# Side-chain substitutions in an antibody Fv against a DUF6894 domain-containing protein

Our target is a DUF6894 domain-containing protein: MPRYFFHVRDAQGLSVDMEGAILSTDEQAKREAVQAAKEMLAEKILRDEILDGAAFEVVRSDGILIAKIPLKSVIRLK

Our starting binder is an antibody Fv: VH: QVQLQESGPGLVKPSQTLSLTCSFSGFSLSIPVYAVGWIRQPSGKGLEWLAYINSEDSKRYNPSLKSRLTISKDTSKNQVSLKITSVTAADTAVYFCARLEHTLFFYWGQGTLVTVSS VL: DIQMTQSTSSLSASVGDRVTITCRASQRIDEYLAWYQQKPGKAVKLLIYYADDLRSGVPSRFSGSGSGTDYTLTISSLQQEDFATYFCQQFYTLNLTFGQGTKLEIK

The site spans strands and loops of the target. The strands present F5, H7 and V59, along with the charged R9, E57 and K68. The loops supply the hydrophobic L14, V16 and M18, and a stretch from S61 to L65 that begins polar and ends hydrophobic.

Binder residues are labelled heavy-chain or light-chain, and numbering is sequential along each chain. Every structure and binding effect here is computed, and none is measured. We compare each candidate with the best design so far.

## Heavy-chain E56G

We begin in CDR-H2, where heavy-chain E56 only grazes the target's F5 and S61. With glycine there, predicted binding is far weaker, and no reliable pose emerges. Such light contacts do not explain the loss, though glycine may loosen the loop.

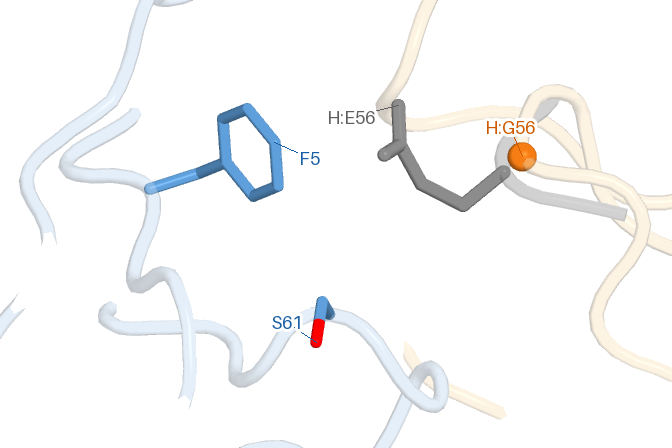
Heavy-chain E56G is shown with the old side chain in gray, the new residue in orange, and target F5 and S61 in blue. Throughout, dashed lines are the polar contacts of just the one model drawn; the description keeps to bonds found in a majority of the models.

## Heavy-chain P32V

In CDR-H1, heavy-chain P32 rests against the target's F5 and M18. Substituting valine gives a far poorer predicted binder whose placement is uncertain. Valine is also hydrophobic, so proline's ring shape or backbone restraint probably matters.

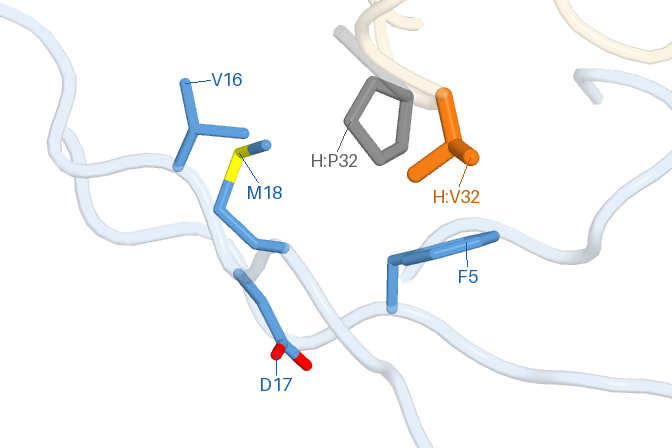
Heavy-chain P32V is laid onto the earlier design's pose, beside target F5, V16, D17 and M18.

## Heavy-chain S58E

Glutamate now replaces heavy-chain S58, a CDR-H2 residue brushing the target's S61 and D62. This candidate is predicted to bind more weakly. We have no dependable structure, but a negative charge near D62 could be repelled.

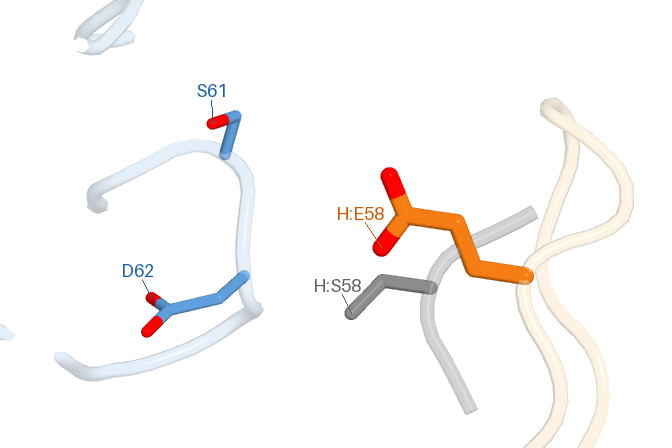
Heavy-chain S58E appears with target S61 and D62.

## Light-chain Y49T

Light-chain Y49, a framework residue in faint contact with the target's R9 and E57, becomes threonine. Predicted binding is about the same, so tyrosine stays. Threonine makes no lasting target contact, while heavy-chain E56 settles against the target's F5. The ring seems dispensable.

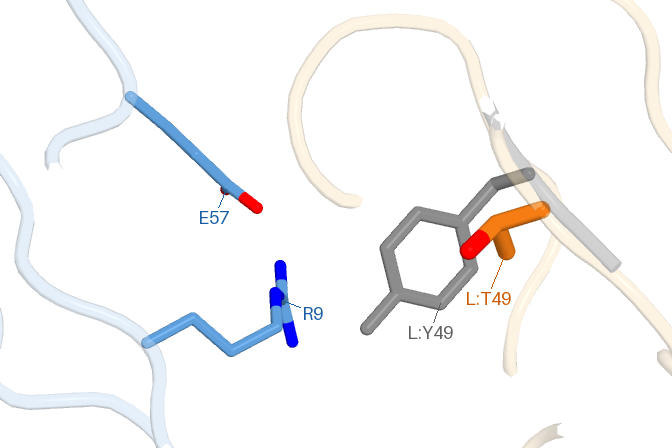
Light-chain Y49T appears with target R9 and E57.

## Heavy-chain P32G

We return to heavy-chain P32, lying against the target's F5 and M18, and try glycine. Predicted binding is much weaker, with no trustworthy pose. Like valine, glycine lacks the ring that may both fit this patch and hold the loop in shape.

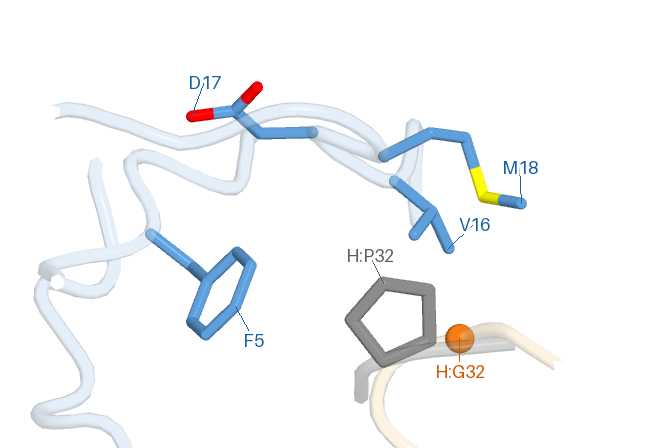
Heavy-chain P32G is shown beside target F5, V16, D17 and M18.

## Light-chain L94G

In CDR-L3, light-chain L94 leans on the target's I64. What happens with glycine? The candidate is a far better predicted binder and becomes the best design so far. Glycine hardly reaches I64, but heavy-chain E56 now presses against the target's F5 and S61, and heavy-chain H102 against its H7. Removing bulk may let the heavy chain sit closer.

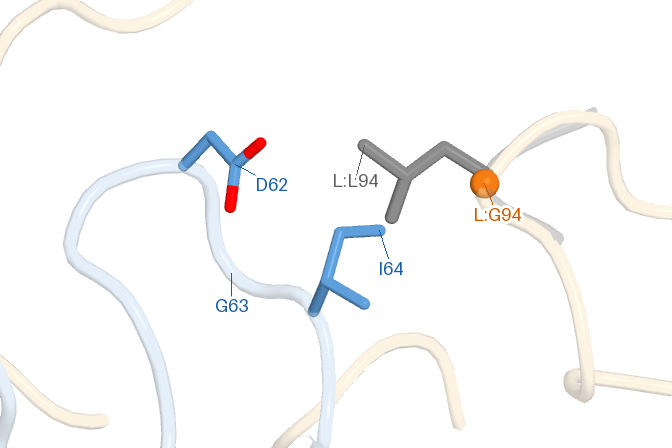
Light-chain L94G appears with target D62, G63 and I64.

## Heavy-chain H102S

Heavy-chain H102, in CDR-H3, contacts the target's H7, E57, V59 and L65, with a hydrogen bond to E57. With serine instead, predicted binding is stronger, and we carry the substitution forward.

Serine keeps only the contact and hydrogen bond with E57. Heavy-chain S58 and light-chain Y32 gain hydrogen bonds to the target backbone at D62 and K68, respectively, and light-chain F91 meets the target's L65. Meanwhile, heavy-chain Y52 loses its bond to D62, and heavy-chain E56 its packing against the target's F5. A smaller hydrogen-bond donor plausibly satisfies E57 while letting its neighbours resettle.

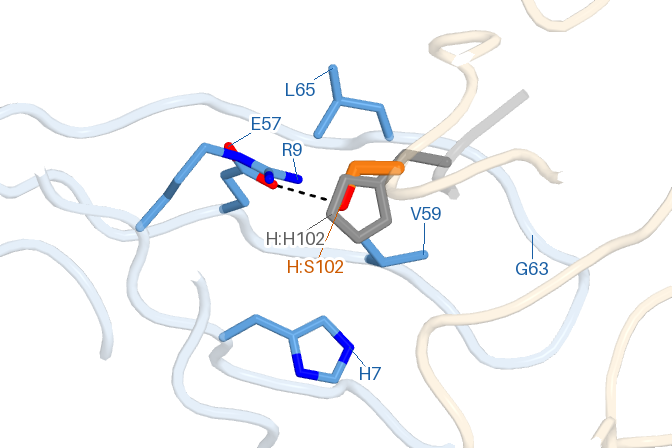
Heavy-chain H102S is shown among target H7, R9, E57, V59, G63 and L65.

## Heavy-chain T103Q

Next door, heavy-chain T103 just skims the target's G63 and L65. The glutamine candidate is predicted to bind more tightly, and we keep it. Glutamine lies along the target's I64 and L65 and hydrogen-bonds to the L65 backbone, although heavy-chain S58 loses its bond to the target's D62. The extra reach likely helps, offering carbon for packing and an amide for the backbone.

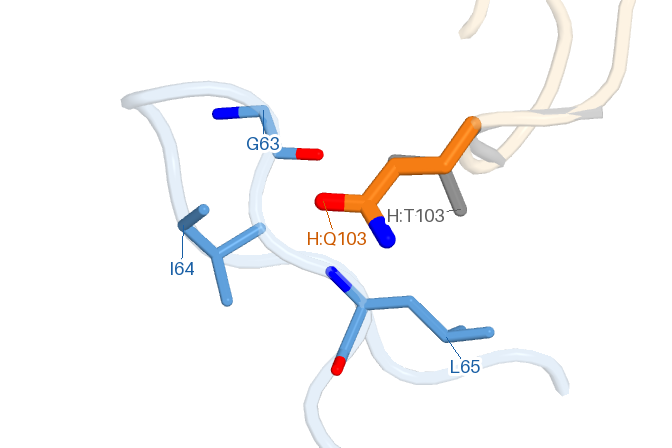
Heavy-chain T103Q appears with target G63, I64 and L65.

## Light-chain Y49D

Light-chain Y49, by now resting on the target's R9, becomes aspartate. Predicted binding is essentially unchanged, and tyrosine stays. Aspartate forms a salt bridge with the target's K68 but sits near the like charge of its E57. Light-chain Y50 loses its contacts with target E57 and L65, while heavy-chain S58 and S102 regain contacts with target D62 and E57, respectively. The gains and losses appear to cancel.

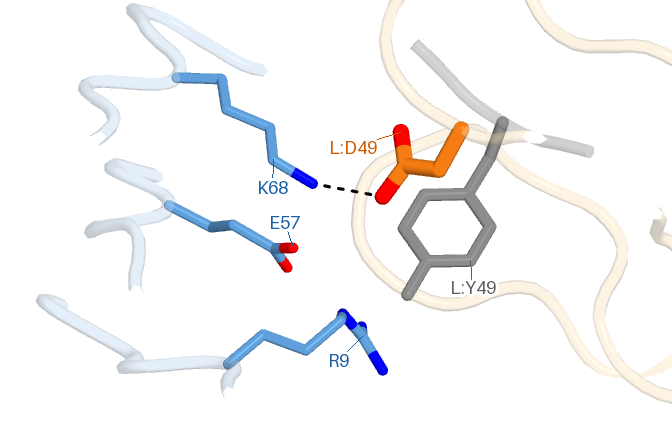
Light-chain Y49D is shown beside target R9, E57 and K68.

## Heavy-chain E101D

Heavy-chain E101, in CDR-H3, forms a salt bridge with the target's R9. Aspartate, with the same charge on a shorter arm, makes a poorer predicted binder. The bridge fades to a marginal contact, and heavy-chain Q103 stops packing against the target's L65. The charge apparently needs glutamate's length.

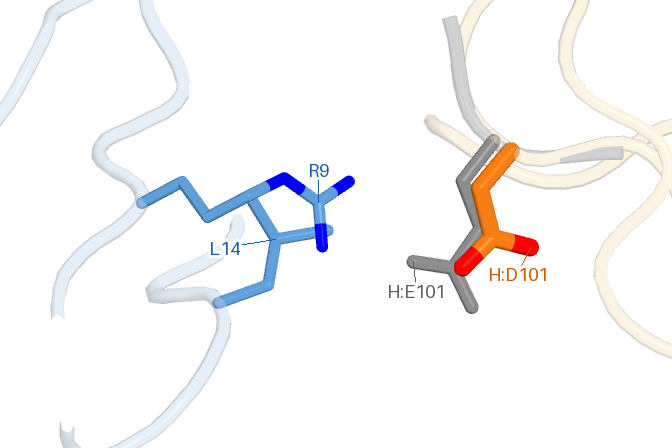
Heavy-chain E101D appears with target R9 and L14.

## Heavy-chain N54D

In CDR-H2, heavy-chain N54 hydrogen-bonds to the target's S61 backbone. When it becomes aspartate, predicted binding is far weaker. The bond disappears, leaving faint contacts with target S61, D62 and G63. Aspartate lacks the amide's donor group and brings negative charge near D62, and either could be responsible.

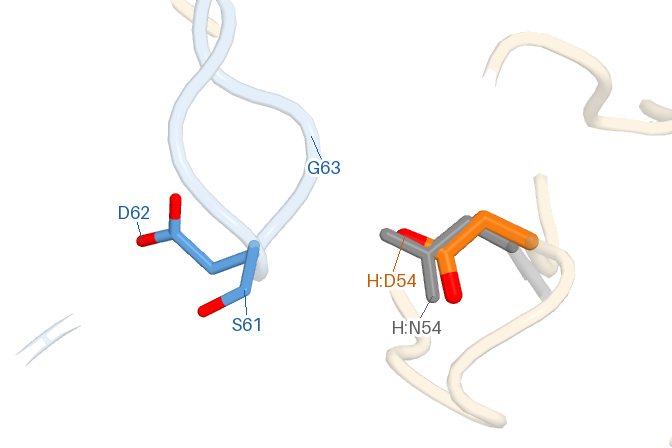
Heavy-chain N54D is shown beside target S61, D62 and G63.

## Light-chain G94Y

Tyrosine now replaces light-chain G94, which scarcely meets the target's I64. This candidate is predicted to bind far more weakly. The ring makes no firmer contact with I64, and heavy-chain Q103 loses its packing against the target's L65. Together with the leucine result, this suggests that bulk here hinders the fit, or that the loop needs glycine's flexibility.

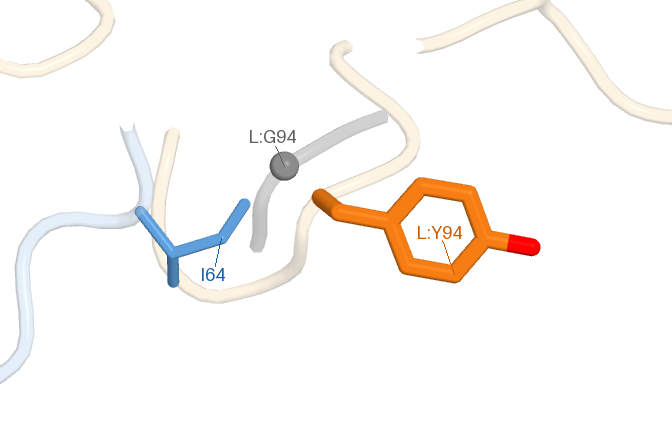
Light-chain G94Y appears with target I64.

## Heavy-chain Q103D

Heavy-chain Q103 lies against the target's I64 and L65 and bonds to the L65 backbone. Aspartate here gives a much poorer predicted binder, without a convincing pose. Like threonine, it is probably too short, and it would also put a charge beside hydrophobic side chains.

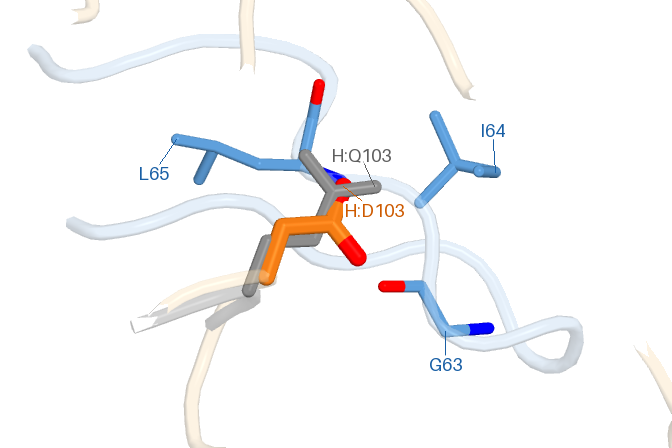
Heavy-chain Q103D is shown beside target G63, I64 and L65.

## Heavy-chain R60Q

Heavy-chain R60, in CDR-H2, rests on the target's I64. With glutamine, predicted binding is weaker. The new side chain only brushes target D62 and I64. Arginine's length likely supplies the packing, and its charge may suit the nearby D62.

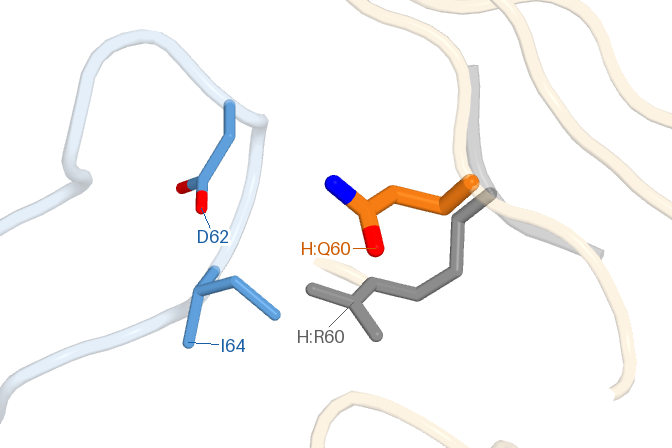
Heavy-chain R60Q appears with target D62 and I64.

## Heavy-chain V33G

Back in CDR-H1, heavy-chain V33 sits against the target's H7, L14 and V16. The glycine candidate is a better predicted binder and becomes the best design so far. Those contacts grow faint, but heavy-chain E101 now packs against L14. Glycine may give the neighbouring loop room, though the contacts explain the gain only partly.

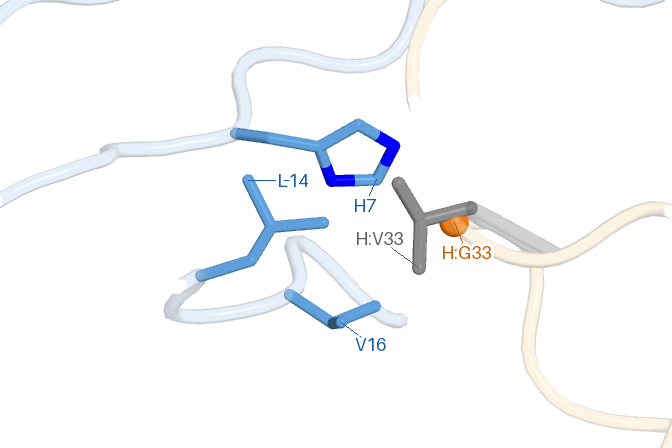
Heavy-chain V33G is shown beside target H7, L14 and V16.

## Heavy-chain E101V

Heavy-chain E101 now both bridges to the target's R9 and touches its L14. With valine, the candidate is predicted to bind much more weakly and cannot be placed reliably. Valine might suit L14 but cannot form a salt bridge, so this result, like aspartate's, points to the pairing with R9.

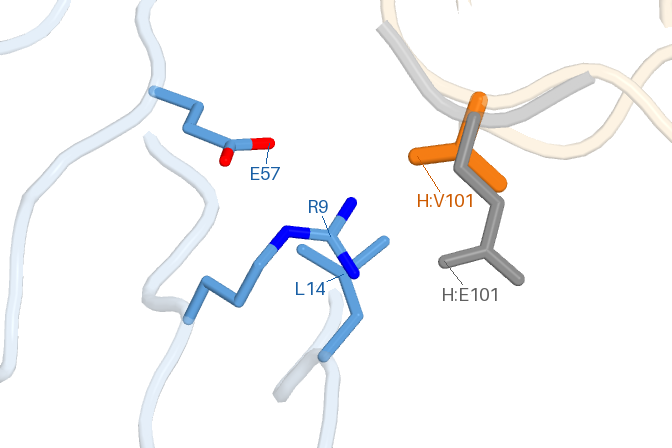
Heavy-chain E101V is laid onto the earlier design's pose, beside target R9, L14 and E57.

## Heavy-chain Y34F

Heavy-chain Y34, a CDR-H1 residue grazing the target's V16, loses its hydroxyl to become phenylalanine. Predicted binding hardly changes, so we retain tyrosine. The new ring only skims the target's L14, and the hydroxyl seems to contribute little.

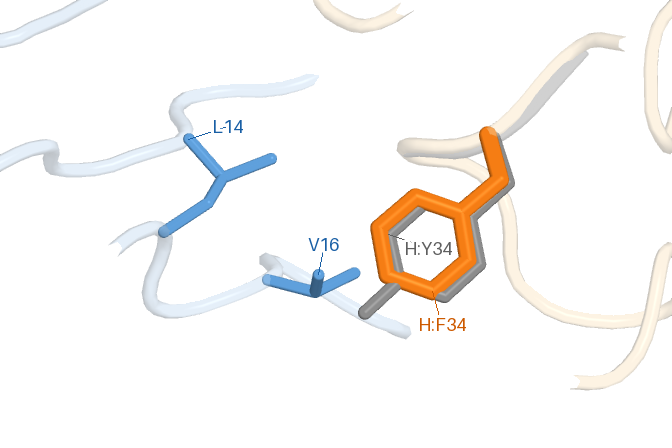
Heavy-chain Y34F appears with target L14 and V16.

## Light-chain S56K

In CDR-L2, light-chain S56 lightly touches the target's A11. Lysine gives a comparable predicted binder, and serine stays. Lysine does hydrogen-bond to the target's Q12, but at the rim of the site, competition with water may leave little net benefit.

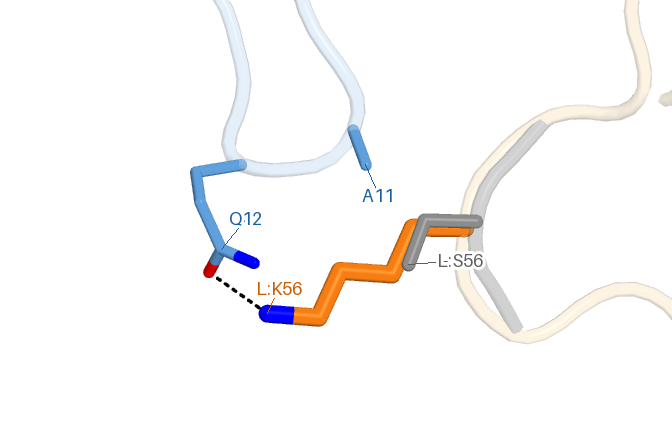
Light-chain S56K is shown beside target A11 and Q12.

## The resulting design

The best design overall combines light-chain L94G with heavy-chain H102S, T103Q and V33G. It is a far better predicted binder than the start, and its interface is modelled with confidence.

Here is its sequence: VH: QVQLQESGPGLVKPSQTLSLTCSFSGFSLSIPGYAVGWIRQPSGKGLEWLAYINSEDSKRYNPSLKSRLTISKDTSKNQVSLKITSVTAADTAVYFCARLESQLFFYWGQGTLVTVSS VL: DIQMTQSTSSLSASVGDRVTITCRASQRIDEYLAWYQQKPGKAVKLLIYYADDLRSGVPSRFSGSGSGTDYTLTISSLQQEDFATYFCQQFYTGNLTFGQGTKLEIK

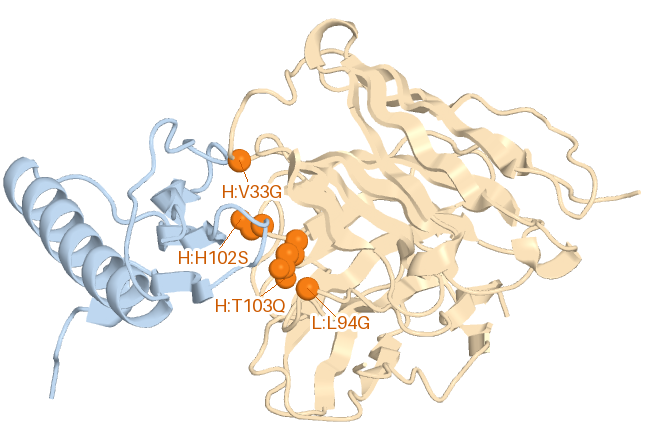
The whole final complex shows the target in pale blue and the binder in pale orange, with side chains that differ from the start as orange spheres.

## What this target wants from a binder

In CDR-H3, the predictions favor polar side chains of particular lengths. Heavy-chain E101 reaches the target's R9, the small heavy-chain S102 bonds to its E57, and the long, neutral heavy-chain Q103 engages its I64 and L65.

Around that centre, they favor the ring of heavy-chain P32 against target F5 and M18, the amide of heavy-chain N54 at the target's S61 backbone, and the long heavy-chain R60 against target I64. The aromatic light-chain Y32, Y50 and F91 gather around target L65, and light-chain D53 pairs with target K68, although no candidate tests those positions.

More contact does not always mean stronger predicted binding. Glycine is preferred at light-chain 94 and heavy-chain 33, perhaps because it lets other residues settle, yet it is strongly disfavored at heavy-chain 32 and 56. The predictions also argue against bulk at light-chain 94, a shorter or uncharged side chain at heavy-chain 101, and new negative charges at heavy-chain 54, 58 or 103, which face the target's loop from S61 to L65.